A phenylalanine on one of the target's helices sets an aromatic ring beside a patch of loops and strand. The target is a flavin reductase from the Terrabacteria group, possibly a single domain of it, and the binder is a helical minibinder of 65 residues. Nothing here rests on measurement: every structure and every effect on binding is predicted.

Target: MLKIGVVLGSVREGRNGLAVANWTVEKAKAFSNAEDVQFELVDLADYDLPFLGKTPTAEQGAAIGAWSEKIASFDGYIFITAEYNHGVAGAFKNALDFLKPEFKDKAVAFVGYGGLGAARSIENLRVVLAEQGLASTQRTVNFSLITDFENMSTFKPAAFHEGELQELLGQLIGWSGALKTLR

Starting binder: MTRKEKFLETLGMAVDSFKEAQQILDPDKVLEQAELSVADLVERYGLEDDPEVLRRAEEGIEKLR

The two are predicted to dock like this:
Amino acid sequence: MLKIGVVLGSVREGRNGLAVANWTVEKAKAFSNAEDVQFELVDLADYDLPFLGKTPTAEQGAAIGAWSEKIASFDGYIFITAEYNHGVAGAFKNALDFLKPEFKDKAVAFVGYGGLGAARSIENLRVVLAEQGLASTQRTVNFSLITDFENMSTFKPAAFHEGELQELLGQLIGWSGALKTLR
Amino acid sequence: MTRKEKFLETLGMAVDSFKEAQQILDPDKVLEQAELSVADLVERYGLEDDPEVLRRAEEGIEKLR
């Protein structure tokens, strides 16, 4: 049984990312055998992390520990990501910077949303995660704020993205399973 | 605004966005996504039997070829 964390890398209020993440979890469960793989939403907004490099309060130290423990519990991930200034959202980058051993012998795939479906942010993430030892798979799903949202605020995904998610899941589950044999 | 007017506005913005994406991303992959997305928009707006809508959709896609 594989455990896949669907990690929502946004903390912005009124978040389009939450709708994308919920769709991803729902469709991933529908396209997969529950006896072979489980999907769990991990919402970054539930963790009040400090900036890396600052002395944490006791509550912030507990949040760092909880974040590390939750991420470490998965065999692979789907990162749900936006794009800010062609790059990774600052809160998400900071959260990832607390991690490295948690990613050993694991795989990740990306679901992006934004003006260009977060394509540039995803490519930035691949470089960061390669240094952290997390193997990124090739297939992505990219949602356009123009064609996959109504008024850029109500998620209305095109049906063809379901096939893209199925391809993404095939790669991710395959790689996560293979890499798990090293752990 | 009518559904048709909203569709045509959205189509224009979508084509502009895909054209911008072609400057940075693989233009053939962007075109493929654009074809799928525009076809989906026509269907979602219930406009698949409107000759002007179909003509305008094809004109938009031609700008990406």
């Amino acid at each position: 049984m594989l455990k896949i964390g669907v990690v929502l890398g946004s903390v912005r209020e009124g978040r389009n990312g939450l709708a994308v993440a919920n769709w991803t979890v729902e469709k991933a469960k529908a396209f997969s055998n529950a006896e072979d793989v489980q999907f769990e939403l991990v919402d970054l907004a539930d963790y009040d992390l400090p900036f890396l490099g600052k002395t944490p309060t006791a509550e912030q130290g507990a949040a760092i520990g909880a974040w590390s423990e939750k991420i470490a519990s998965f065999d692979g991930y789907i990162f749900i990501t936006a794009e800010y200034n062609h790059g990774v959202a600052g809160a998400f980058k900071n959260a990832l910077d607390f991690l490295k051993p948690e990613f050993k012998d694991k795989a990740v795939a990306f679901v992006g949303y934004g003006g260009l479906g977060a394509a540039r942010s995803i490519e930035n993430l691949r470089v960061v995660l390669a240094e952290q030892g997390l193997a990124s798979t090739q297939r992505t799903v990219n949602f356009s704020l123009i064609t996959d949202f109504e008024n850029m605020s109500t998620f209305k995904p095109a049906a063809f993205h379901e096939g893209e998610l199925q391809e993404l899941l095939g790669q991710l589950i395959g790689w996560s399973g293979a890499l798990k044999t090293l752990r | 605004m009518t559904r048709k007017e909203k569709f045509l506005e959205t189509l224009g913005m979508a084509v502009d966005s895909f054209k911008e994406a072609q400057q940075i991303l693989d233009p053939d992959k962007v075109l493929e996504q654009a074809e799928l997305s525009v076809a989906d928009l026509v269907e979602r707006y219930g406009l698949e039997d409107d000759p002007e809508v179909l003509r305008r959709a094809e004109e938009g896609i031609e700008k990406l070829r």

Below, residues numbered up to 65 are the binder's, and higher numbers are the target's. That phenylalanine is F160, which initially meets Q33, L36 and S37 of the binder's second helix. The first helix runs past G115, R120, I146 and N151. Each step mutates the working design, the best so far, and is compared with it.

Before T10I/F18L goes on the order sheet, does it hurt binding? Yes, binding is predicted to suffer. In the first helix, T10 grazes I146 and F18 rests against T147. Losing the ring may remove useful packing, but the variant has no reliable placement on the target, and neither mutation can be singled out. Both are dropped.

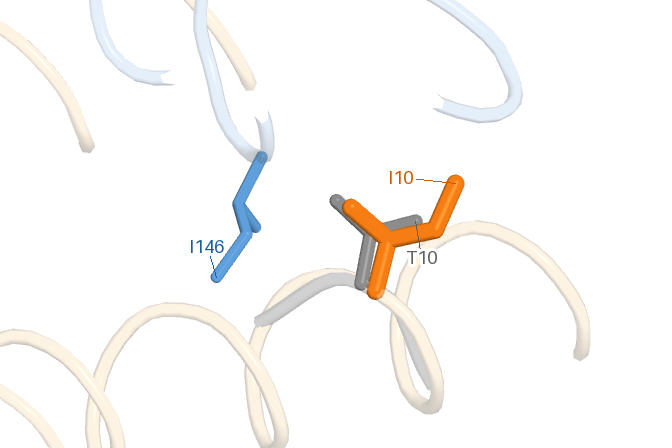
T10I near target I146, overlaid on the earlier pose, with the old side chain gray, the new one orange and target residues blue. Only one of the repeated predictions is pictured each time, with dashes for its possible hydrogen bonds; the text goes by what most predictions agree on, which may be fewer bonds.

Is A14S/L36M/L41K worth making? Probably not; binding is predicted to fall. A14 lies lightly against I146 and T147, L36 against F160, and L41 just reaches T147. Adding a hydroxyl and a charge to these nonpolar contacts could be costly, though the model settles on no arrangement that would show it. The starting design stays.

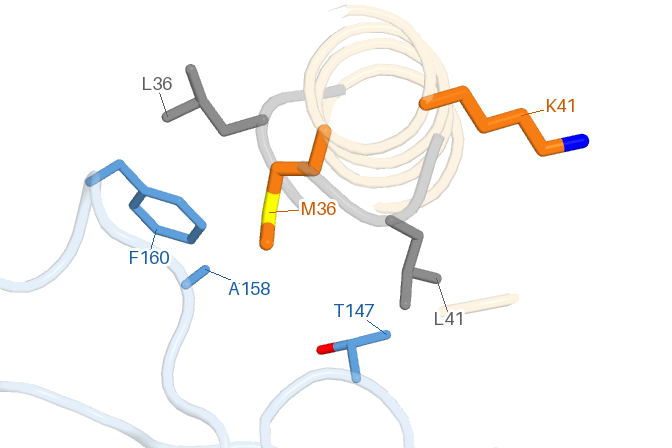
L41K and L36M overlaid on the earlier pose, with target T147, A158 and F160.

Is K6Q/A14V/S37D favourable or unfavourable for binding? Unfavourable, by prediction. The mutations alter K6's hydrogen bond partnership with N151, enlarge position 14, and put an acid where S37 meets T147 and F160. Any could matter, and the docking is too uncertain to tell. None is kept.

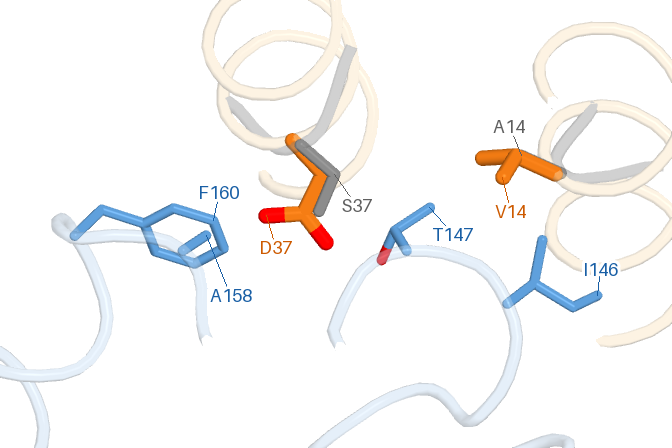
S37D and A14V overlaid on the earlier pose, with target I146, T147, A158 and F160.

Would L25Q give a stronger or weaker binder? Weaker, in the model. L25, in the loop after the first helix, packs against A119, while the glutamine variant finds no dependable pose. A polar amide is probably a poor partner for alanine's methyl group, so leucine remains.

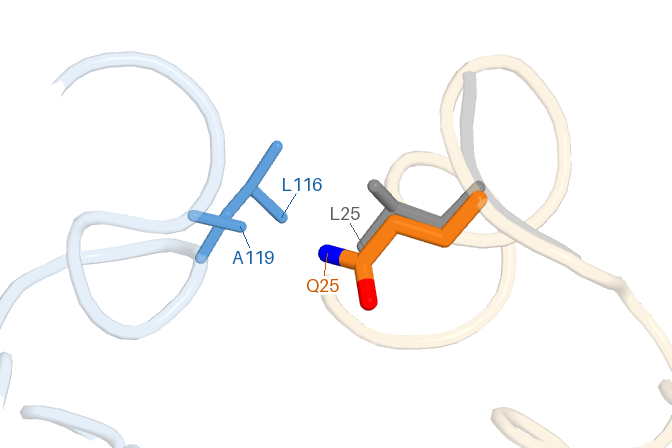
L25Q overlaid on the earlier pose, with target L116 and A119.

Does T10I/Q23R/D40N compromise recognition of the target? Yes, recognition is predicted to decline. T10 skims I146, Q23 has no lasting contact, and D40 sits against A158. With the new complex unresolved, contacts offer no explanation. T10I has now appeared in two losses, but never alone. This set is discarded.

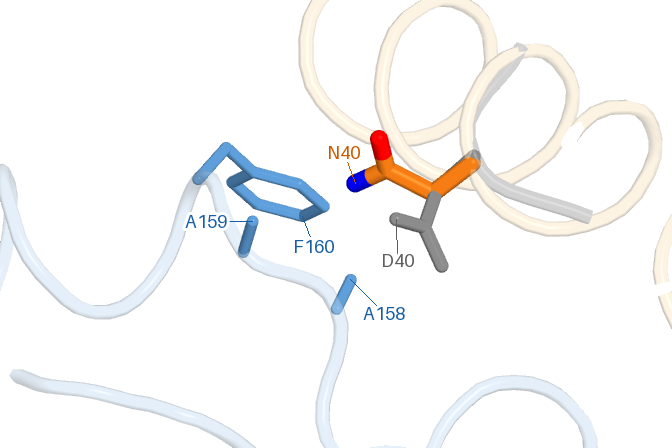
D40N overlaid on the earlier pose, with target A158, A159 and F160.

Is S37E deleterious to binding? Yes, it is computed to be, and serine stays. S37 fits against T147 and F160, whereas the glutamate variant cannot be placed with confidence. A longer, charged side chain may be hard to accommodate there, particularly with the target's acidic D148 nearby.

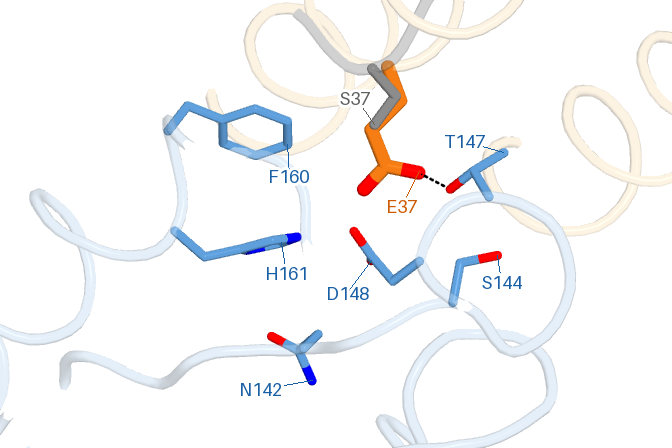
S37E with target N142, S144, T147, D148, F160 and H161.

Would ordering Q33W mean giving up some binding? No, it is predicted to help greatly. Q33 packs only against F160, but tryptophan reaches L116 and N142 as well. Its broad indole ring seems to bridge a loop, a strand and a helix of the target, covering nonpolar surface that glutamine cannot. Q33W enters the working design.

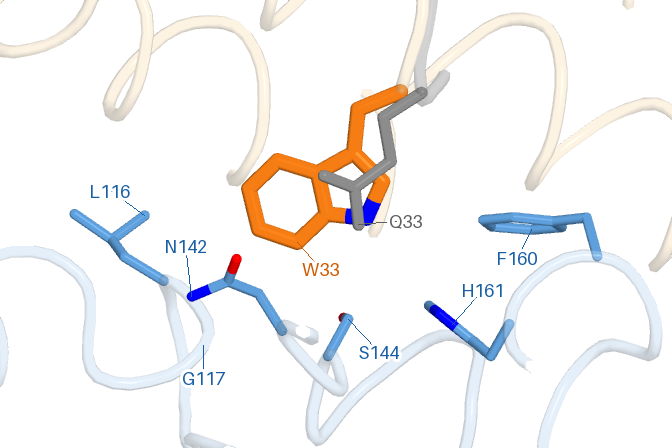
Q33W with target L116, G117, N142, S144, F160 and H161.

Would A21S/S37V be worthwhile? Probably not; a large drop in binding is expected. A21, in the first helix, brushes L116, and S37 lies against T147. Both replacements add bulk, and no convincing pose survives. Crowding at 37 would fit the aspartate and glutamate results, though A21S may contribute. Neither carries forward.

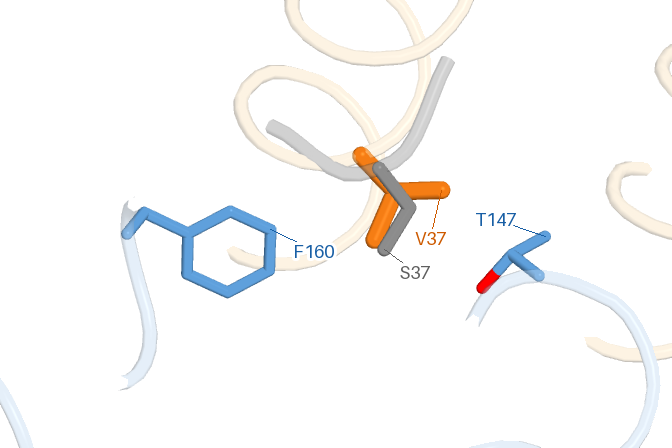
S37V with target T147 and F160.

Does L36K/L41A count as favourable or unfavourable? Unfavourable for predicted binding, so both leucines stay. K36 still packs against F160, presumably through its hydrocarbon stem, but A41 is too short to keep leucine's contact with T147. That lost packing, the added charge, or both could be responsible.

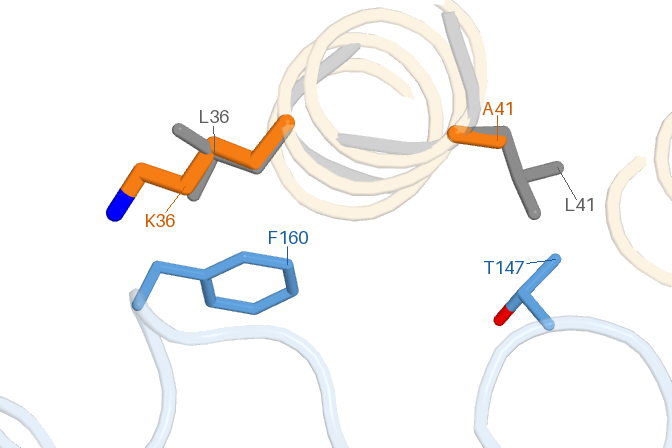
L36K and L41A with target T147 and F160.

If D40S/V53A were made, would the binder be stronger or weaker? Stronger, the prediction says, and both mutations are kept. S40 packs against A158 as D40 did, and position 53, in the third helix, has no steady target contact either way. Unchanged contacts leave the gain unexplained, although a small neutral residue might suit A158 better than an acid.

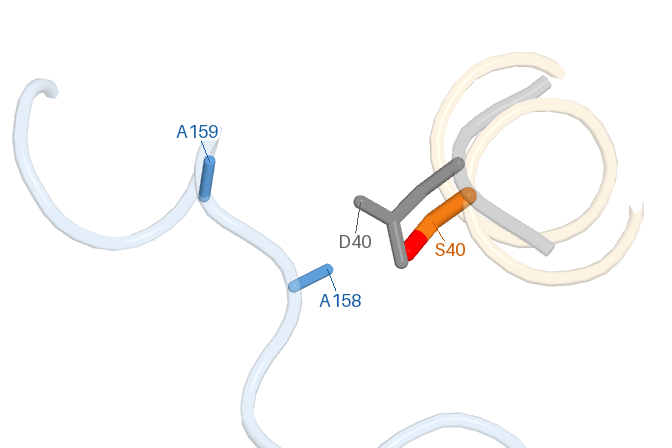
D40S with target A158 and A159.

Is recognition compromised by M13F/W33Q? Yes, severely, according to the model. F13 retains methionine's packing against I146, but Q33 only grazes N142, F160 and H161, and loses L116. Since this reverses the earlier tryptophan gain, position 33 is the likely main cause. The working design is unchanged.

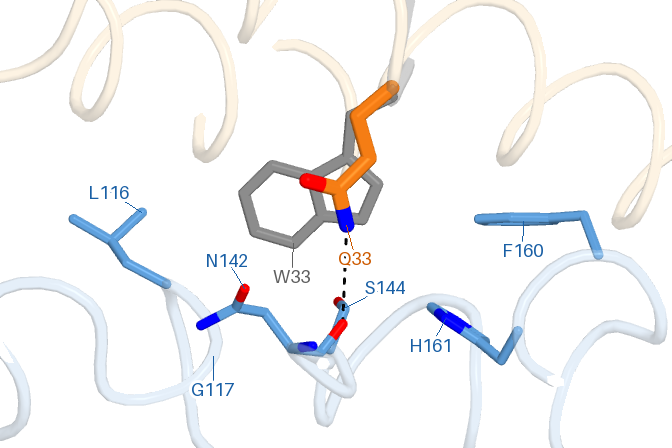
W33Q with target L116, G117, N142, S144, F160 and H161.

Is A14I deleterious? Yes, the predicted loss of binding is large. Alanine sits lightly against I146 and T147, and with isoleucine the binder has no trustworthy pose. A branched side chain probably obstructs the first helix's close approach to this loop. Alanine is retained.

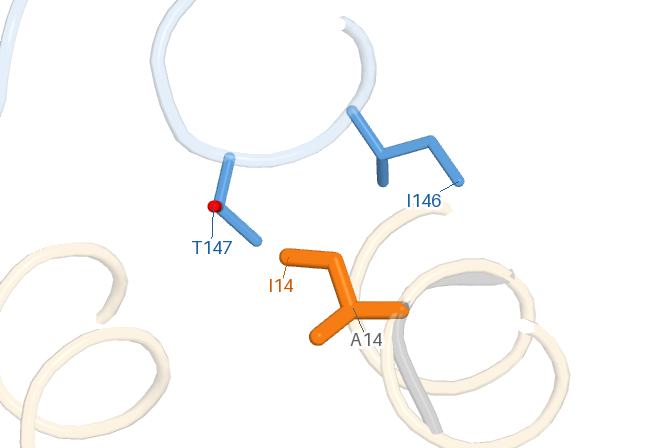
A14I overlaid on the earlier pose, with target I146 and T147.

Before W33Y is ordered, should we expect it to hurt binding? Yes, modelled binding suffers. Tyrosine packs against N142, F160 and H161, and hydrogen bonds to D148 and the backbones of N142 and S144, but it gives up L116. The new bonds apparently do not repay the loss of tryptophan's wider nonpolar face, perhaps because burying polar groups costs them their water. W33 stays.

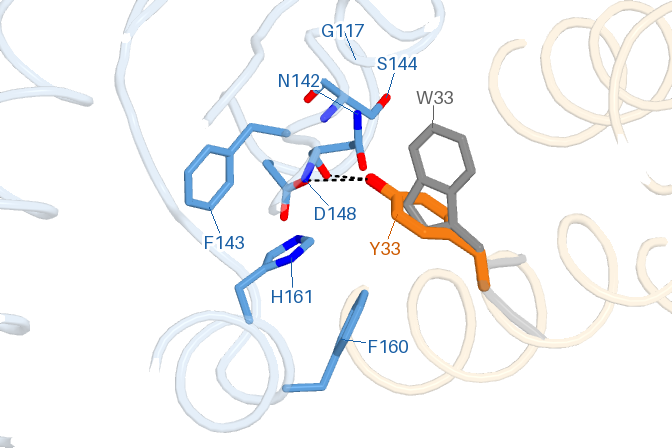
W33Y with target G117, N142, F143, S144, D148, F160 and H161.

Is T10V/S17N/A21G worth a try? Probably, yes; a gain in binding is predicted. N17 preserves serine's hydrogen bond to the G115 backbone and adds packing against I146. V10 and G21 still only brush I146 and L116, respectively, while L25 now packs against L116. The first helix may be seated more snugly, but no single mutation can take the credit. All three join the working design.

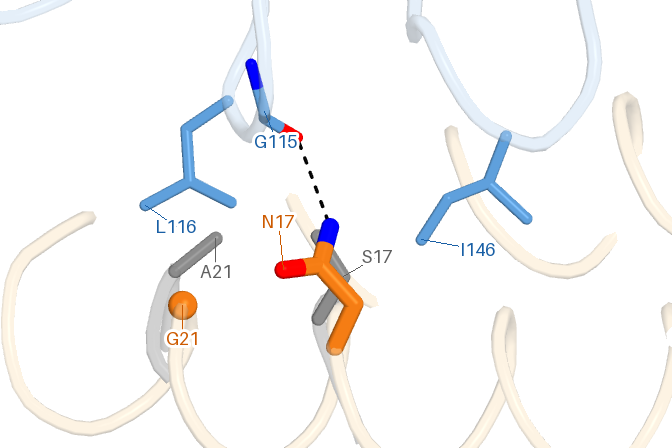
S17N and A21G with target G115, L116 and I146.

State whether N17D/L41M/R44L is favourable or unfavourable. Strongly unfavourable, as computed, and it is set aside. D17 packs against L116 and I146 but loses the G115 bond, plausibly because aspartate lacks asparagine's side-chain donor. M41 keeps T147, L44 forfeits arginine's bond to the K156 backbone, and L25 slips off L116. The two missing backbone bonds are reasonable suspects.

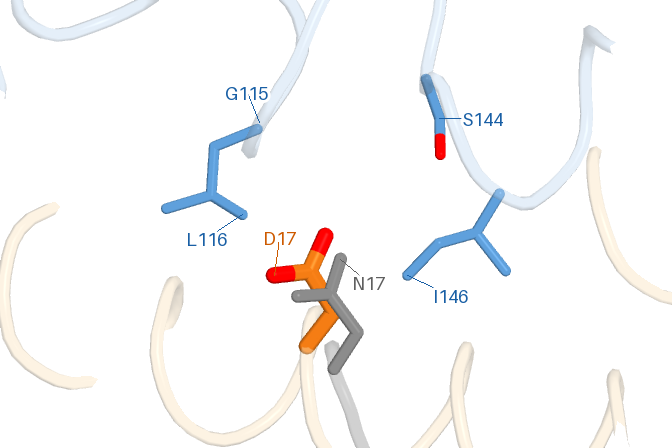
N17D with target G115, L116, S144 and I146.

Would you call W33M/L36W a stronger or weaker binder? Much weaker, by prediction. M33 keeps only N142, losing L116 and F160, and L25 also leaves L116. W36 packs against F160 as leucine did, so a tryptophan one helical turn along does not appear to replace the bridge at 33. Neither mutation is adopted.

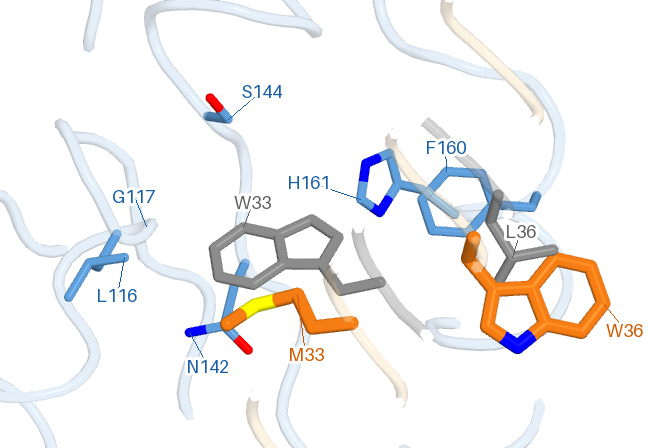
W33M and L36W with target L116, G117, N142, S144, F160 and H161.

Does A14I/I24M/R44N compromise recognition? Yes, a steep decline is predicted. I14 packs against T147 and M24 keeps isoleucine's contact with R120, but the shorter N44 loses the K156 bond. S40 gains F160 while L41 loses T147, suggesting that the second helix shifts. A14I was damaging alone and may be again, with R44N possibly adding to it. The set is dropped.

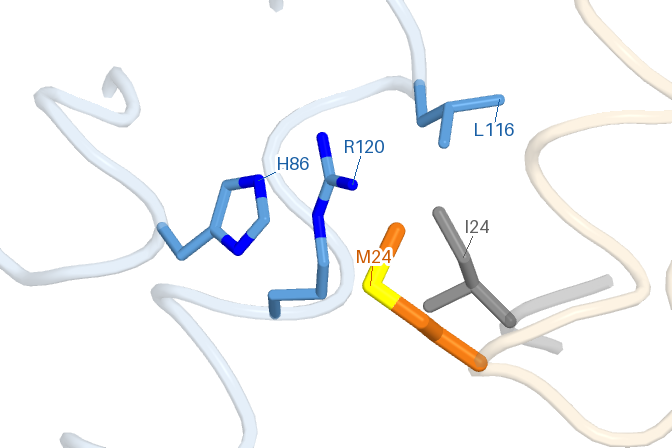
I24M with target H86, L116 and R120.

The best design overall carries T10V/S17N/A21G/Q33W/D40S/V53A. Its interface is modelled with confidence, and its predicted binding is far better than the starting design's.

Final binder: MTRKEKFLEVLGMAVDNFKEGQQILDPDKVLEWAELSVASLVERYGLEDDPEALRRAEEGIEKLR

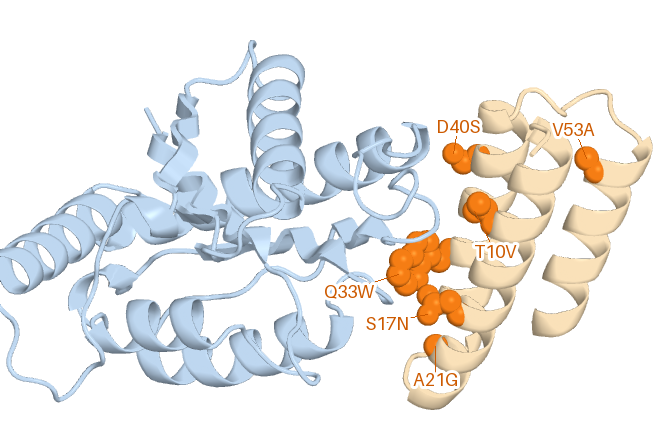
The final complex, with the target pale blue, the binder pale orange and side chains that differ from the start as orange spheres.

Above all, the predictions favour tryptophan at binder position 33, spanning the target's L116, N142 and F160; even tyrosine with extra hydrogen bonds falls short. Around it they favour nonpolar packing: L25 against L116 and A119, L36 against F160, L41 against T147, and I24 against R120. Hydrogen bond donors complete the interface, with N17 reaching the G115 backbone, R44 the K156 backbone and K6 reaching N151, though these positions were only changed alongside others.

Where the helices approach closely, the predictions favour small residues: alanine at 14, serine at 37 and, less certainly, glycine at 21 and serine at 40. They argue against bulk at 14, large or acidic side chains at 37, a polar residue at 25, and giving up the indole at 33.